Side-chain replacements in a minibinder against HisH

Target, the bacterial imidazole glycerol phosphate synthase subunit HisH: MTSVVVVDYGAGNTRSVRSALRRLSYESVLTSEPTAILDAEIVVLPGVGSARSAMDHLASTGAVTAIRERFSAQRPIVGICLGMQLALDRSEEDGGVEGLGLIPGVVRRLPGGRVPRLGWQLVTPVNEAFYFAHSYFAETACATGLSDEVTAIVESGSFIGVQFHPEKSGDAGLRLLEQCLTRA

Starting binder, 66 residues: RLREKVEIMFELYAQALEELPEERADQIQRRLQAIDNKYKAVTPETYDEVEAELEALEKEVRADLQ

Predicted structure:
């Protein structure tokens, strides 16, 4: 049985992520317990919401250390939207937030007047459209997929992160999410 | 104006994913993605069609959520 932990840091929308996992025949547990994070076969960092609130919650439960130890041990971690952004060194959101530091770089507010960036957008080189809903983006050398020159997919070591919401992107999203999970 | 309606539909879609049966949420996803594709390519000639499709979907989804 593949154990999947969806990390609980008070972010909304975890039901959609867990539903997508169930559709792919993965059972999951929603928890912030460090031992569960360290022991899981796959860890998923979900969510929507405030970077500051998420990092405060992760720190208060000891999850920050557990996630960092997991990454150092090359154990799989998948980040979705907010969860991908938390993996960077820091974020400009909320006046500045230190992140998990798994991926070098900074999360910045999208330039121009077109925030939030919403809807289905093409991601290269995958050449599929996925559902985006974000006002901040990752500036990092670890981008392996782009959407209109904005980071869409990052990969570094055992971490894979996506800016879009595969759990909201229909069949293409489910296929992408399965690929992320099986690379572990 | 059309952009605002699209934004409302994205909010309703997020709520639908949380509250509605999986099969219904899938139907909404497919329709909304199709409309979003038309919206991105909207012209003066297609504007009314896109607006009508958005309004129809919004009405259905609001009814589903009540």

The site on HisH includes Trp120 and Tyr131 in strands, Leu118, Gly119, Lys168 and Gly170 in loops, and the helical residues Arg15, Ser16 and Arg23. Binder helices 1 and 2 face it. All structures and outcomes here are computed predictions, so real binding may differ. Every replacement is in the binder, and each candidate is built on and compared with the reference, the best design so far.

1. Q: What does p.Ala14Ser in helix 1 do? A: It gives a predicted gain and is carried forward. Ala14 only grazes target Lys168, whereas Ser14 hydrogen bonds to it. Binder Tyr13 also settles against that lysine, while binder Glu18 loses a backbone hydrogen bond to target Arg15. A small hydroxyl group probably helps by giving Lys168 a polar partner without crowding it.

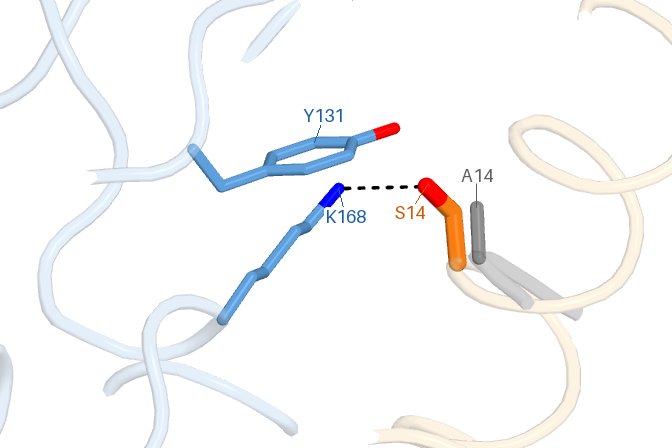
The p.Ala14Ser replacement, with the old side chain gray, the new one orange, and target Tyr131 and Lys168 blue. Dashes in these pictures mark polar contacts in a single prediction; the discussion ignores those that don't recur across predictions.

2. Q: How does p.Tyr13Arg in helix 1 fare? A: The candidate is predicted to bind far worse, and the reference stands. Tyr13 lies against target Trp120 and Lys168 and hydrogen bonds to the lysine's backbone. With arginine, the binder cannot be placed reliably, so its contacts are unknown. Trading an aromatic ring for a positive charge beside a lysine is a plausible cause.

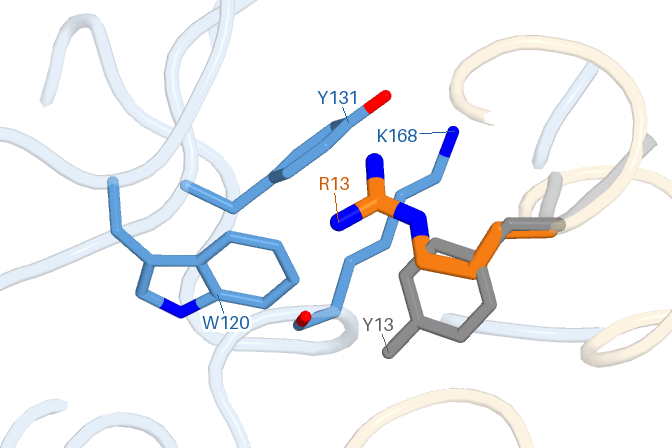
The p.Tyr13Arg replacement overlaid on the reference pose, with target Trp120, Tyr131 and Lys168.

3. Q: What follows from p.Phe10Leu in helix 1 with p.Asn37Phe in helix 2? A: This candidate comes out ahead in the prediction and becomes the reference. Leu10 keeps the phenylalanine's contacts with target Leu118, Trp120 and Tyr131, though not Gly119. Position 37 has no consistent target contact before or after. Binder Lys40 moves its hydrogen bond from the backbone of Trp120 to that of Leu118. Leucine may fit this hydrophobic patch more comfortably, but neither replacement can be credited alone.

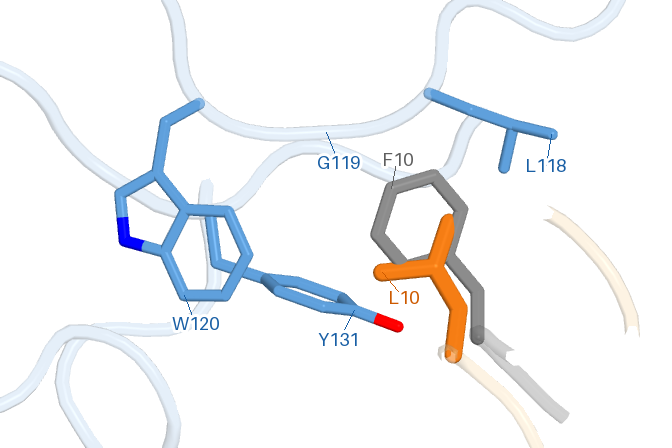
The p.Phe10Leu replacement, with target Leu118, Gly119, Trp120 and Tyr131.

4. Q: What about p.Ser14Asp in helix 1 with p.Gln33Lys in helix 2? A: The result is a predicted loss, and neither is kept. Asp14 exchanges serine's hydrogen bond to target Lys168 for a salt bridge and also hydrogen bonds to target Tyr131. Lys33 rests on target Trp120, as glutamine does. These contacts do not explain the loss, although shielding either new charge from water could be costly.

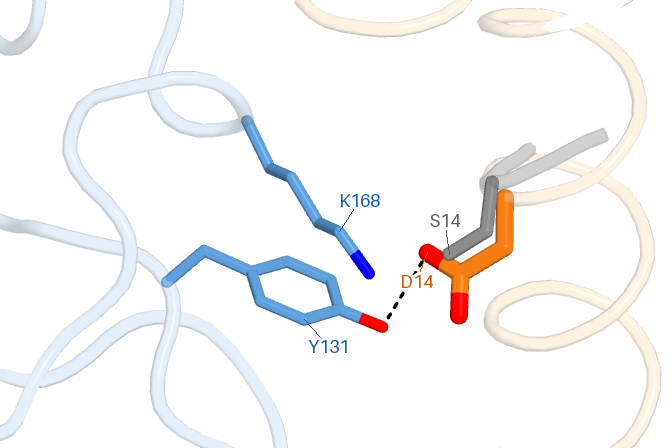
The p.Ser14Asp replacement, with target Tyr131 and Lys168.

5. Q: How do p.Arg1Asn at the N-terminus and p.Glu22Asp in helix 2 fare together? A: The candidate is predicted to bind better, and both enter the reference. Neither residue at position 1 engages the target steadily. Asp22, one carbon shorter than glutamate, preserves the packing and salt bridge with target Arg23. Binder Arg3 newly leans against target Arg114, despite their like charges. The source of the gain is unclear.

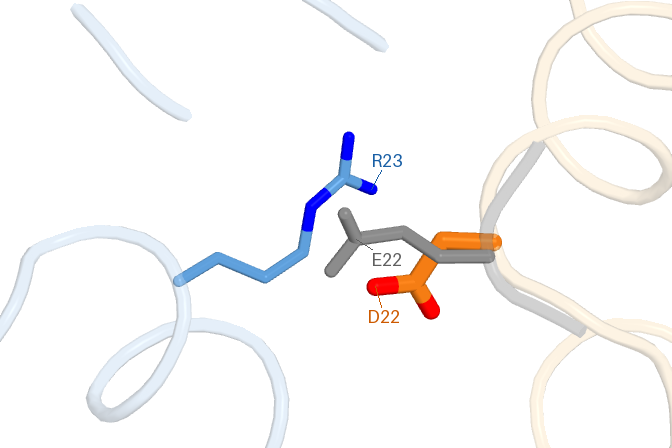
The p.Glu22Asp replacement, with target Arg23.

6. Q: What happens with p.Gln33Arg and p.Lys40Arg, both in helix 2? A: The pair comes out behind in the prediction and is dropped. Position 33 still touches target Trp120. Arg40 hydrogen bonds to the backbone of Trp120, whereas Lys40 reaches that of target Leu118, and binder Arg3 loses its packing with target Arg114. The broader guanidinium groups may suit this surface less well, but their effects cannot be separated.

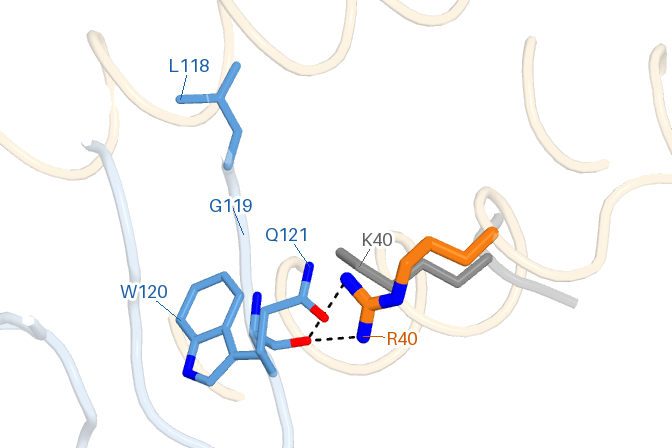
The p.Lys40Arg replacement, with target Leu118, Gly119, Trp120 and Gln121.

7. Q: What does p.Gln33Leu do alone? A: It causes a large predicted loss, so Gln33 stays. Both side chains lie against target Trp120, leaving no explanation in the contacts. Glutamine's unbranched, neutral but polar side chain may suit this spot. A neighbouring tryptophan does not guarantee that a more hydrophobic residue helps.

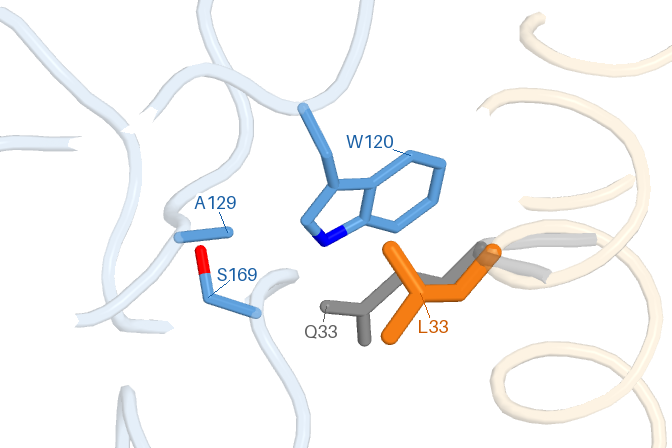
The p.Gln33Leu replacement, with target Trp120, Ala129 and Ser169.

8. Q: How does p.Leu10Thr in helix 1 fare with p.Gln29Ile in helix 2? A: This candidate is predicted to bind far worse and is set aside. Thr10 still touches target Leu118 and gains a hydrogen bond to target Tyr131, but lacks leucine's packing against that tyrosine and target Trp120. Gln29 sits against Trp120 and target Gly170, which Ile29 merely brushes. Binder Asp22 also loses its salt bridge to target Arg23. Both new residues are beta-branched, so a poorer fit to the helices may add to the thinner packing.

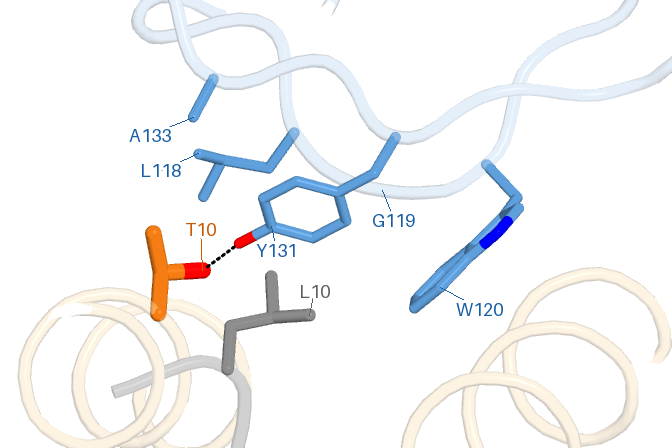
The p.Leu10Thr replacement, with target Leu118, Gly119, Trp120 and Tyr131.

9. Q: What follows from p.Tyr13Leu with p.Lys40His? A: The candidate falls far behind in the prediction, leaving the reference unchanged. Tyr13 contacts target Trp120, Tyr131 and Lys168 and hydrogen bonds to the Lys168 backbone, while Leu13 retains only Trp120. His40 just skims target Leu118 and Gln121, without lysine's bond to the Leu118 backbone. Both shorter side chains appear to lack the necessary reach, and either could be responsible.

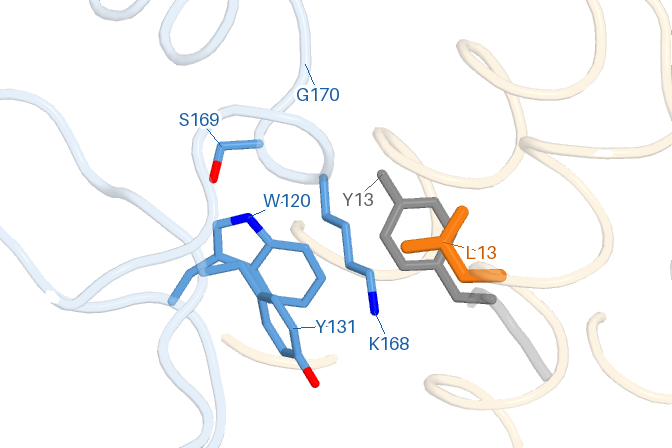
The p.Tyr13Leu replacement, with target Trp120, Tyr131 and Lys168.

10. Q: What about p.Asp36Leu with p.Lys40Leu, both in helix 2? A: The predicted loss is large, and neither is adopted. Asp36 and Lys40 hydrogen bond to the target backbone at Trp120 and Leu118, respectively. Leu36 still rests on Trp120, Leu40 hardly reaches the target, and both bonds disappear. Nonpolar side chains probably leave these backbone groups short of partners.

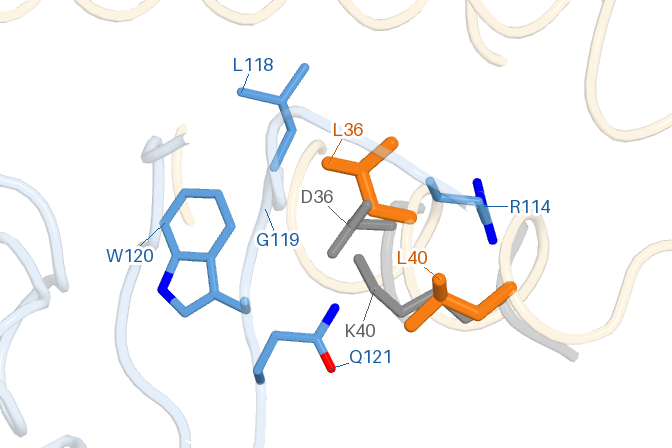
The p.Asp36Leu and p.Lys40Leu replacements, with target Leu118, Gly119, Trp120 and Gln121.

11. Q: How does p.Asp36Met fare alone? A: It is predicted to bind worse, so Asp36 remains. Methionine touches target Trp120 but loses the hydrogen bond to its backbone. Binder Lys40 gains a hydrogen bond to target Gln121, while binder Arg3 parts from target Arg114. Together with the leucine result, this suggests that position 36 needs a good hydrogen bond acceptor as well as packing.

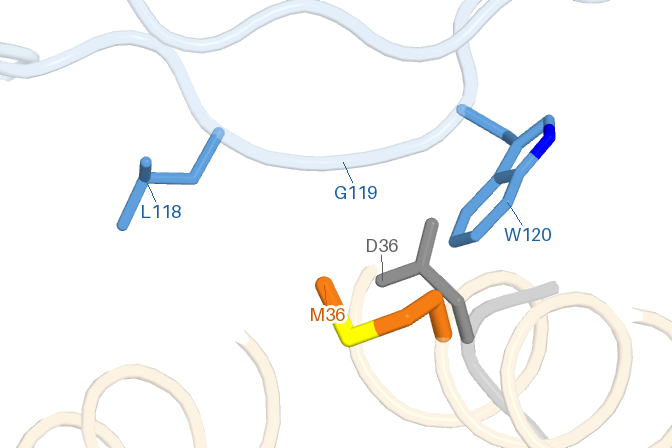
The p.Asp36Met replacement, with target Leu118, Gly119 and Trp120.

12. Q: What happens with p.Tyr13Trp and p.Gln29Met? A: They come out far behind in the prediction and are not kept. Trp13 preserves the contacts with target Trp120 and Lys168, including the backbone hydrogen bond, but loses target Tyr131. Met29 meets target Trp120 and Gly170, as glutamine does. The larger ring may fit poorly, or the amide at position 29 may matter.

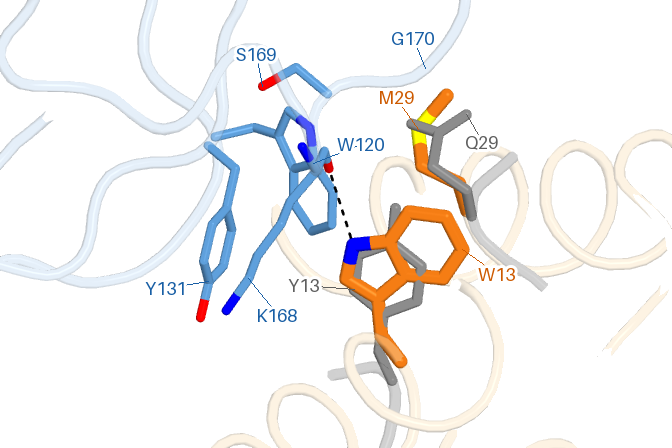
The p.Tyr13Trp and p.Gln29Met replacements, with target Trp120, Tyr131, Lys168 and Gly170.

13. Q: What do p.Tyr13Phe and p.Leu17Phe in helix 1 do? A: They bring a large predicted loss, and the reference holds. Phe13 still nestles against target Trp120, Tyr131 and Lys168 but has no hydroxyl to bond to the Lys168 backbone. Phe17 keeps leucine's contact with that lysine and adds a hydrogen bond from its own backbone to target Ser16. Binder Glu7 and Gln29 lose touch with target Leu118 and Gly170, respectively. The missing hydroxyl is a likely contributor, though the bulk at position 17 may also count.

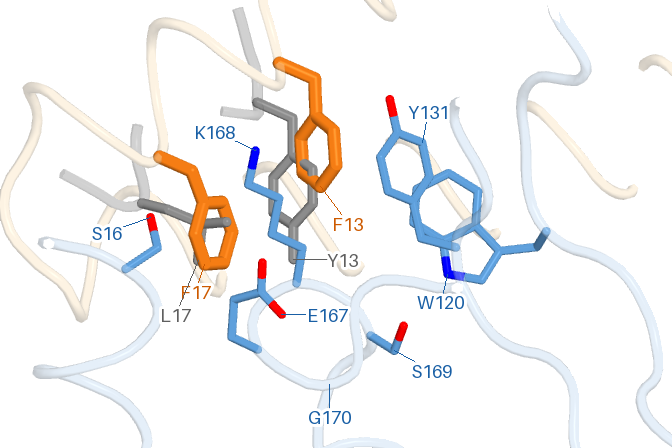
The p.Tyr13Phe and p.Leu17Phe replacements, with target Ser16, Trp120, Tyr131 and Lys168.

14. Q: How does p.Asp22Asn in helix 2 fare? A: Predicted binding is about the same, and the reference keeps Asp22. Asparagine stays against target Arg23 but, being neutral, forms no salt bridge. The charge seems dispensable here, perhaps because binder Asp26 also pairs with that arginine.

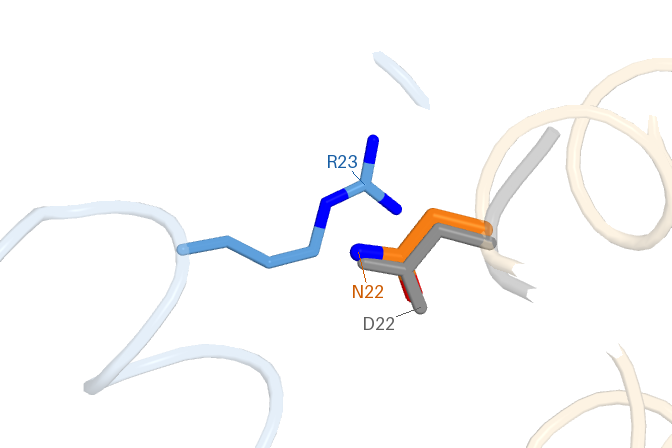
The p.Asp22Asn replacement, with target Arg23.

15. Q: What does p.Leu32Phe in helix 2 do? A: The candidate is predicted to bind far worse, so Leu32 is retained. Both residues contact target Trp120, and binder Glu18 gains hydrogen bonding to target Ser16, so the contacts do not account for the loss. The rigid ring may be too bulky for this space.

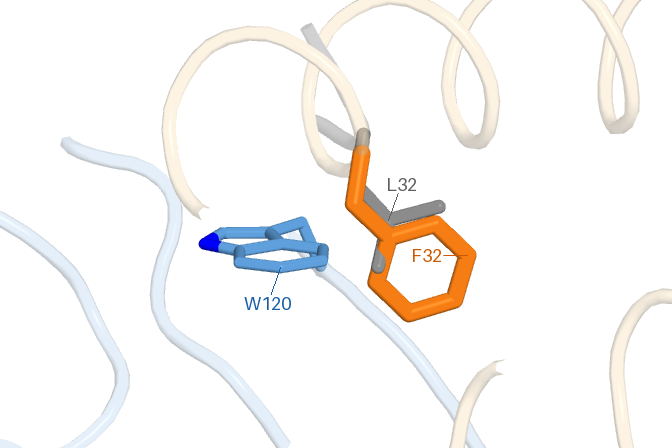
The p.Leu32Phe replacement, with target Trp120.

The best design is candidate 5, which carries p.Arg1Asn, p.Phe10Leu, p.Ala14Ser, p.Glu22Asp and p.Asn37Phe. It is predicted to bind far better than the starting binder, and its interface is modelled with confidence.

Final binder: NLREKVEIMLELYSQALEELPDERADQIQRRLQAIDFKYKAVTPETYDEVEAELEALEKEVRADLQ

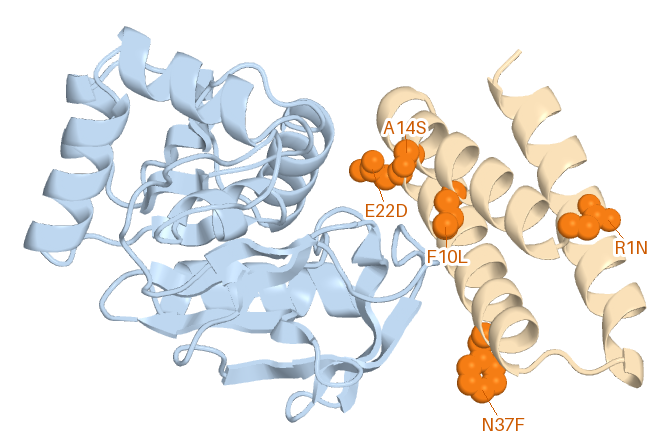
The final complex, with the target pale blue, the binder pale orange, and side chains that differ from the start as orange spheres.

The predictions favor a binder that surrounds target Trp120 with closely fitted side chains and hydrogen bonds to the nearby backbone. On binder helix 1, that means leucine at 10 for the hydrophobic patch, tyrosine at 13 for both ring and hydroxyl, and a small polar serine at 14, with Leu17 alongside target Lys168. On helix 2, they favor glutamines at 29 and 33, leucine at 32, and Asp36 and Lys40 as partners for the target backbone. Binder position 22 accepts either aspartate or asparagine.

The predictions argue against phenylalanine at binder position 32, leucine at 33, nonpolar side chains at 36, and arginine at 13. Every other candidate that replaces Tyr13 also falls far behind, but those results, like the preferences at 10, 17, 29 and 40, rest on paired replacements and are less certain.